# Substitutions in an antibody Fv against a winged helix-turn-helix protein

The target is a winged helix-turn-helix domain-containing protein from Bacteroidales.

Target sequence: MKEKIGTNAGIIWTYLDAEGSKSLKEIKKACKLTEKDMYAALGWLAREGKIAFNELKDDLQVVLL

Starting Fv, numbered sequentially along each chain: VH: QVQLVQSGAEVKKPGASVKVSCKAFGYTFTDYVIHWVRQAPGQGLEWVGWILLILNFTNYAQKFQGRVTMTRDTSISTAYMELSRLRSDDTAVYYCARNKVGTRYFDIWGQGTMVTVSS VL: DIQMTQSPSSVSASVGDRVTIACRASESVGDDLNWYQQRPGKAPQLLIYAASSLQSGVPSRFSGSGSGTDFTLTINSLQPEDFATYYCQQNRFLLATFGGGTKLEIK

The predicted pose of the binder on its target:
């Protein structure tokens, strides 16, 4: 379980590093994650201080710090 | 144990294509990005591009856009680089190297594949 | 694009010497700077990642320092196996760029 979360966090981080800031919808689609797995991985990255969130109309934008 | 093993040397004529393979052993293949780097005789290291294995995403150095294709077969833990419309200045050793997702360094390199392009 | 400049391009030294190799980035890369060693006829090998972290199995006579734009690789008490070419590399945004290399030769 936590190895999977850590790997998914690495995938999202690598995608954002390569492609820039993305919405939650874009991350879920591009990284081919379930919503549950995406949020777990984003929590990992947020706890490590590696991301921030910006508000969008109907979504959030994830930004690498 | 943990290693990347590349296909053997190739001799090609100008205008041909070459496809180099890089097979992974001893680790979870899709946890990594595979980078390709080349080195012309007596020259430095030149980055060609990468493939993010789990997502099948690629990015190529501008110099190689339109001539390089990076693919993989996850069932046999193998990455490939194909370079088309070869010319003599493509003569080089081509290396694959792995980069764990979430990091920015290459910890394991393949042994290299010499590609010679001669008329 | 981030340009990586290494100096010197070559250096002659004796076993036991201390050698310092410099690497400069055209813009800040933070601590995301790696050093590789390439022996003649061999693939590169990772020495140092994240500016100063020694890769497993690398002798402690190797050290890295710096942050931002200016970085240094230091080799204390050179050994015969250290005569090789050294490359710095940044990989921010997964857009890897290598320095031109520094060839370390026996004097």
């Amino acid at each position: 379980m936590k190895e999977k979360i850590g790997t998914n966090a690495g995938i999202i981080w690598t995608y954002l590093d390569a492609e820039g800031s993305k919405s939650l919808k874009e991350i879920k689609k591009a990284c081919k994650l379930t919503e549950k797995d995406m949020y777990a991985a984003l929590g990992w990255l947020a706890r490590e201080g590696k991301i921030a969130f910006n508000e969008l109309k109907d979504d959030l934008q994830v930004v690498l710090l | 144990q943990v290693q990347l093993v590349q296909s053997g040397a190739e001799v090609k004529k100008p205008g041909a294509s070459v496809k180099v393979s890089c097979k992974a052993f001893g680790y979870t293949f899709t946890d990594y990005v595979i980078h390709w780097v080349r080195q012309a005789p007596g020259q430095g290291l030149e980055w060609v591009g990468w493939i993010l294995l789990i997502l099948n995403f690629t990015n190529y150095a501008q110099k190689f856009q339109g001539r390089v294709t990076m693919t993989r077969d996850t069932s046999i833990s193998t990455a490939y680089m194909e370079l088309s419309r070869l010319r003599s200045d493509d003569t080089a050793v081509y290396y694959c190297a792995r980069n764990k997702v979430g990091t920015r360094y290459f910890d394991i390199w393949g042994q290299g594949t010499m590609v010679t392009v001669s008329s | 694009d981030i340009q990586m400049t290494q100096s010197p391009s070559s250096v002659s030294a004796s076993v036991g010497d201390r050698v310092t190799i410099a690497c400069r980035a055209s813009e800040s890369v933070g601590d995301d700077l790696n050093w590789y060693q390439q022996r003649p006829g061999k693939a590169p090998q990772l020495l140092i990642y994240a500016a100063s972290s020694l890769q497993s199995g690398v002798p402690s006579r190797f050290s890295g320092s710096g942050s931002g734009t200016d970085f240094t690789l230091t080799i204390n008490s050179l050994q015969p196996e250290d005569f090789a070419t050294y490359y710095c590399q940044q990989n921010r945004f997964l857009l890897a760029t290598f320095g031109g290399g520094t060839k370390l030769e026996i004097k």

Every structure and binding effect described here is computed, not measured.

## Design 1: VL L95T

Our model suggests that VL L95T hinders recognition of the target. The leucine, in CDR-L3, has no steady contact with the target, and the threonine variant cannot be placed with confidence, so contacts do not explain the decline. The starting Fv remains the running best.

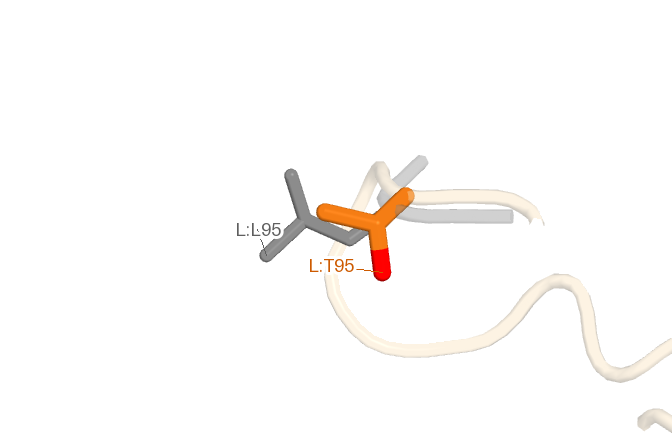
VL L95T is laid onto the earlier pose, with the old side chain gray and the new one orange; target residues, blue in close-ups, are too distant to appear. The close-ups each come from a single predicted structure, whose polar contacts are dashed; only those that persist from model to model count as bonds in the text.

## Design 2: VL F93N

The binder bearing VL F93N is predicted to engage the target more tightly than the running best does. Before and after, this CDR-L3 residue hydrogen bonds to target D17 through its backbone, so that bond does not explain the gain. A small, neutral amide may suit these polar surroundings better than an aromatic ring. The substitution is carried forward.

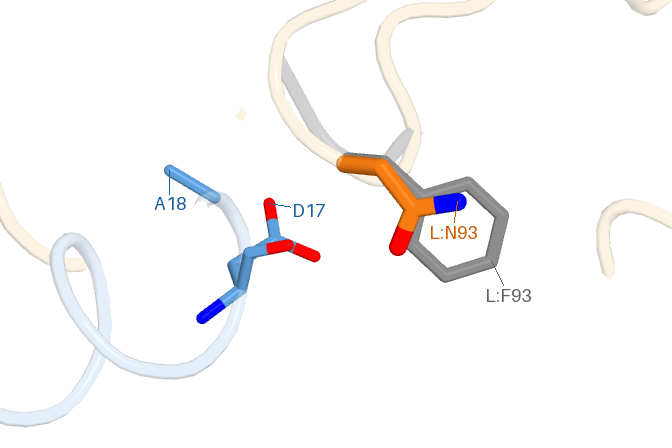
VL F93N is shown with target D17 and A18.

## Design 3: VH L55M

For VH L55M, the affinity prediction is a large decline from the running best. The CDR-H2 leucine rests against target I11, C31 and K32, whereas methionine yields no reliable model of the complex. The compact, branched leucine may fit this patch better than a longer, flexible chain, and it stays.

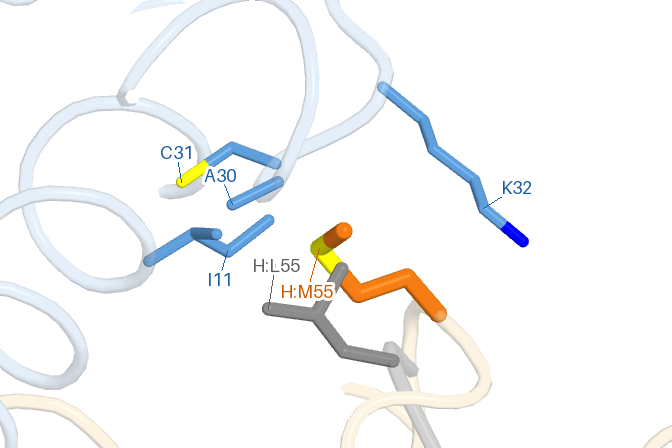
VH L55M is shown with target I11, A30, C31 and K32.

## Design 4: VH F57K

VH F57K makes predicted binding much stronger. In the running best, this CDR-H2 phenylalanine lies against target E19, offering the carboxylate no polar partner. Lysine touches both target Y15 and E19 and forms a salt bridge with the latter. It probably helps by combining a hydrocarbon stem for packing with a tip that complements the acid. The running best now carries VH F57K and VL F93N.

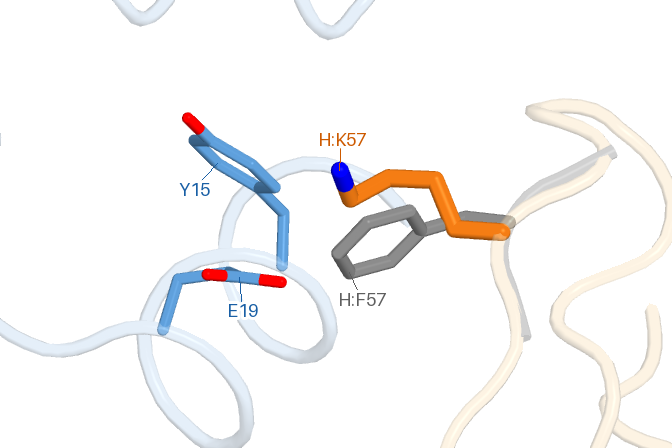
VH F57K is shown with target Y15 and E19.

## Design 5: VL L94W

Following VL L94W, computed affinity falls far below that of the running best. The CDR-L3 leucine touches target A18, while tryptophan spreads across target T14, D17 and A18 and hydrogen bonds to D17. However, VL N93 loses its backbone bond to target D17, and VH V101 loses contact with target T14. The bulky ring seems to make its contacts at its neighbors' expense, and it is not kept.

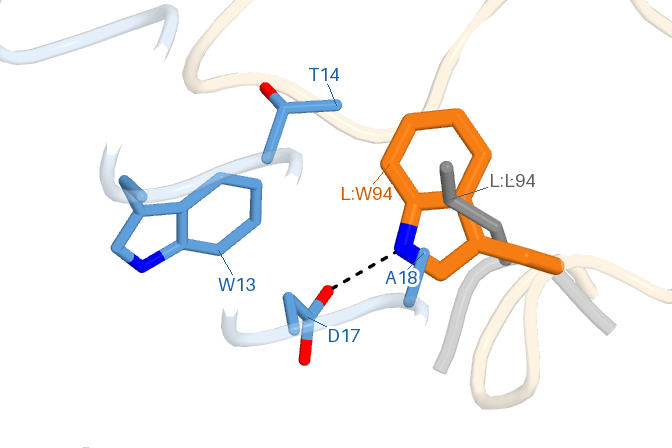
VL L94W is shown with target W13, T14, D17 and A18.

## Design 6: VL N93D

VL N93D, compared with the running best, is predicted to reduce affinity sharply. The backbone hydrogen bond to target D17 survives, but a negative charge now sits close to that acid. Because aspartate and asparagine are nearly identical in shape, repulsion is a plausible contributor. Asparagine stays.

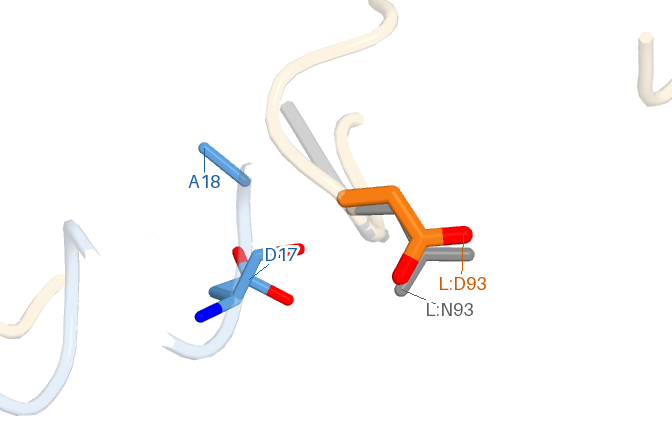
VL N93D is shown with target D17 and A18.

## Design 7: VH V33I

Our model suggests that VH V33I greatly hinders recognition of the target. The CDR-H1 valine only grazes target T14. Isoleucine, one carbon larger, settles against that threonine, while VH V101 loses its own contact with it. The added bulk may crowd the loops that meet here, and the running best keeps valine.

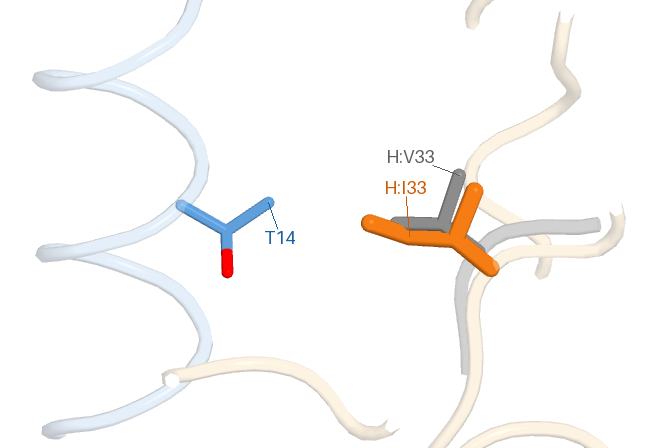
VH V33I is shown with target T14.

## Design 8: VL N93E

The binder bearing VL N93E is expected to engage the target less tightly than the running best does. Glutamate preserves the backbone bond to target D17 without bringing its charge as close as aspartate does, which may be why the penalty is milder. The contacts leave the decline itself unexplained, and asparagine is retained.

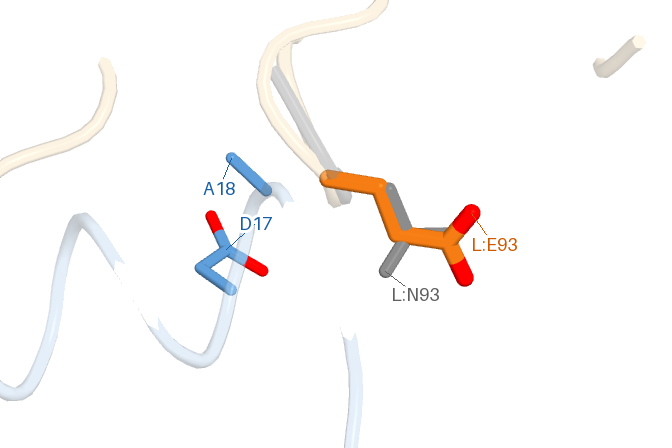
VL N93E is shown with target D17 and A18.

## Design 9: VL N93R

The affinity prediction for VL N93R is a steep decline from the running best. Arginine keeps the backbone bond to target D17 but forms no salt bridge with it. Since an aromatic ring and charges of both signs all trail asparagine, this position appears to prefer a small, neutral side chain. The running best is unchanged.

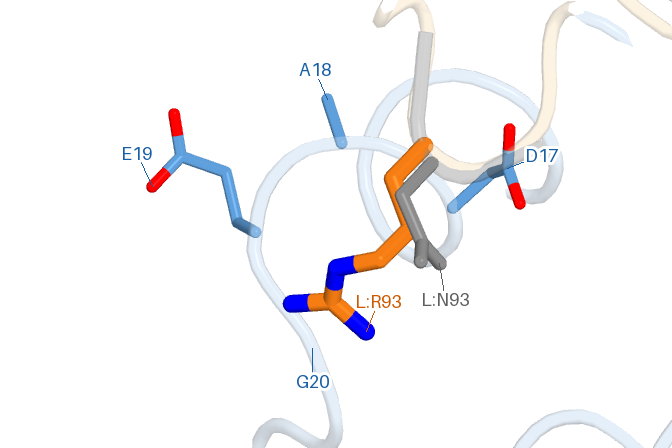
VL N93R is shown with target D17, A18, E19 and G20.

## Design 10: VL L94G

VL L94G makes modelled binding stronger. Leucine's contact with target A18 gives way to a hydrogen bond from the glycine backbone to target D17. Elsewhere, VH L55 gains contact with target K32, VH V101 loses target T14, and VH D31 comes near the like-charged target E3.

Glycine allows backbone conformations that other residues resist, so it may let CDR-L3 settle against the target helix where leucine and tryptophan get in the way. It joins VL F93N and VH F57K in the running best.

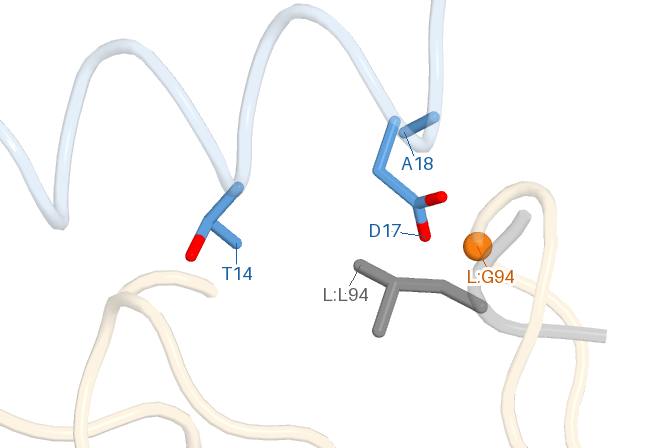
VL L94G is shown with target T14, D17 and A18.

## Design 11: VH R104T

Following VH R104T, predicted affinity stays about level with the running best. The CDR-H3 arginine lies against target W13 and forms a salt bridge with target D17; threonine keeps only the W13 contact. The bridge seems to add little, perhaps because stripping water from the charges offsets their attraction. With no clear gain, arginine stays.

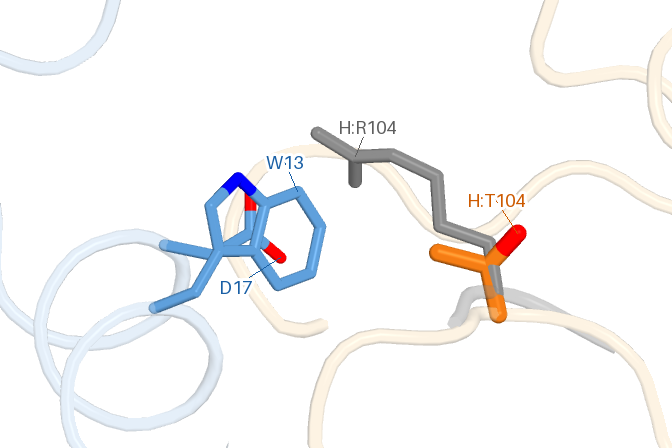
VH R104T is shown with target W13 and D17.

## Design 12: VH V101Y

VH V101Y, compared with the running best, is predicted to reduce affinity greatly. The CDR-H3 valine sits against target G10 and I11. Tyrosine keeps both contacts and reaches target T14, but VH L52 loses its hold on that residue. As in design 7, a larger side chain at target T14 appears to displace an existing partner. Valine is retained.

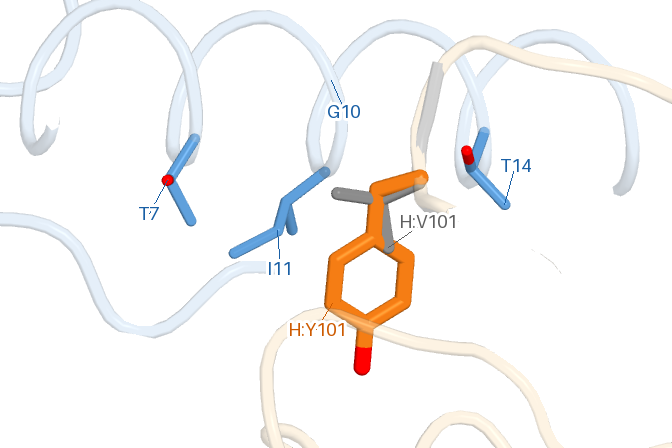
VH V101Y is shown with target T7, G10, I11 and T14.

## Design 13: VH G102A

Our model suggests that VH G102A severely hinders recognition of the target. The backbone of this CDR-H3 glycine hydrogen bonds to target T14 and to the backbone of target G10. Alanine loses both bonds and only brushes target G6, G10 and W13.

VH V101 gains a contact with target T7 and a backbone bond to target T14, and VH D31 moves away from target E3, but these shifts evidently do not compensate. Even a methyl group may keep the loop from lying close to the helix. Glycine stays.

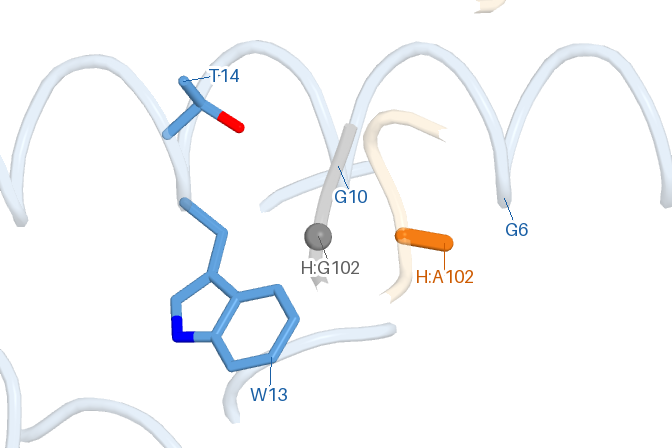
VH G102A is shown with target G6, G10, W13 and T14.

## Design 14: VH G102E

The binder bearing VH G102E is predicted to engage the target less tightly than the running best does. Glutamate also forfeits both backbone bonds, with the same shifts at VH V101 and VH D31. It does rest against target G6, and VH R104 gains packing with target D17, which may explain why it costs less than the smaller alanine. Glycine is again retained.

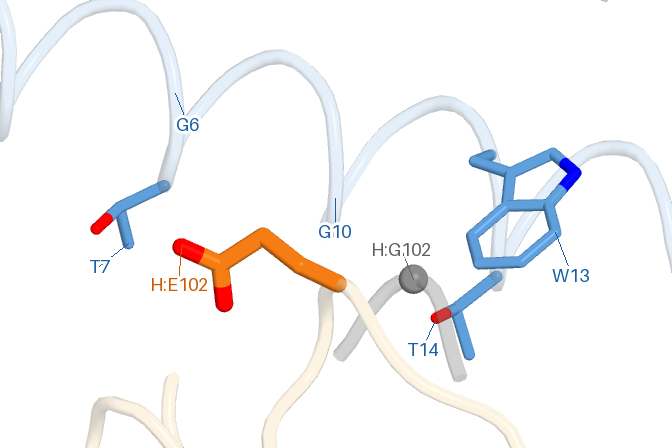
VH G102E is shown with target G6, T7, G10, W13 and T14.

## Design 15: VH K57H

The affinity prediction for VH K57H shows no real departure from the running best. Histidine still touches target Y15 and E19, with a hydrogen bond to E19 replacing the salt bridge, and VH D31 is no longer near target E3. This suggests that a polar partner for target E19 matters more than a full positive charge. Lysine remains.

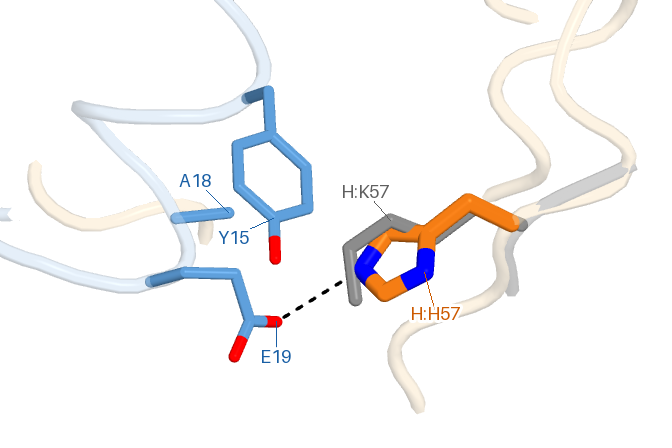
VH K57H is shown with target Y15, A18 and E19.

## Design 16: VH L52S

VH L52S makes predicted binding much weaker. The CDR-H2 leucine covers target T14, while the serine variant gives no trustworthy pose to compare. Serine is probably too short and polar to replace that packing, and leucine stays.

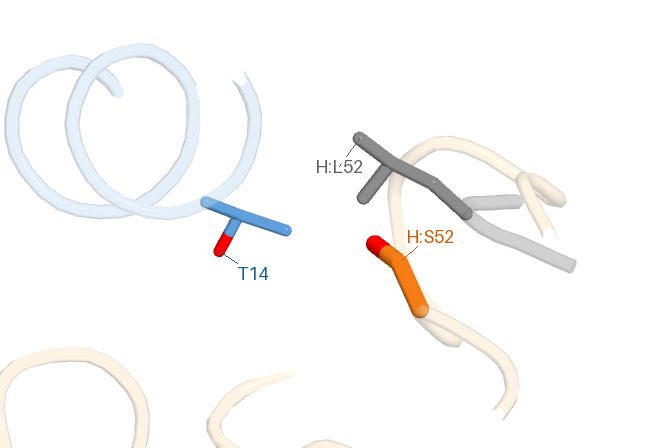
VH L52S is shown with target T14.

## The resulting Fv

The overall best is design 10, which combines VH F57K, VL F93N and VL L94G. It is predicted to bind far better than the starting Fv, and its interface is modelled with confidence.

Final sequence: VH: QVQLVQSGAEVKKPGASVKVSCKAFGYTFTDYVIHWVRQAPGQGLEWVGWILLILNKTNYAQKFQGRVTMTRDTSISTAYMELSRLRSDDTAVYYCARNKVGTRYFDIWGQGTMVTVSS VL: DIQMTQSPSSVSASVGDRVTIACRASESVGDDLNWYQQRPGKAPQLLIYAASSLQSGVPSRFSGSGSGTDFTLTINSLQPEDFATYYCQQNRNGLATFGGGTKLEIK

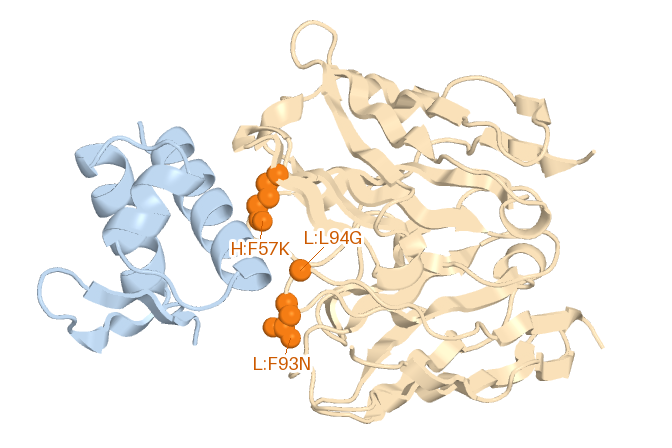
The whole final complex is shown with the target pale blue, the binder pale orange and the side chains that differ from the start as orange spheres.

## What this target wants from a binder

The predictions favor a binder that brings its backbone close to the helical stretch from target G10 to D17. Glycine suits VH 102, which bonds to target G10 and T14, and VL 94, which bonds to target D17. VL 93 supplies another backbone bond to that acid and does best with a small, neutral asparagine.

Around these bonds, the models favor branched hydrophobic side chains: VH L52 on target T14, VH L55 on target I11, C31 and K32, and VH V101 on target G10 and I11. VH W50 and VH I54 contact target A18 and I11, respectively, though no design varies them. VH 57 is best served by a polar partner for target E19 that also reaches target Y15, either lysine or histidine. At VH 104, arginine and threonine both touch target W13 and fare about equally.

The predictions argue against charge at VL 93, extra bulk near target T14 from VH 33, VH 101 or VL 94, and replacing the glycine at VH 102. They also disfavor serine at VH 52, methionine at VH 55 and threonine at VL 95. Against this target, a new contact is best judged together with the neighboring contacts it displaces.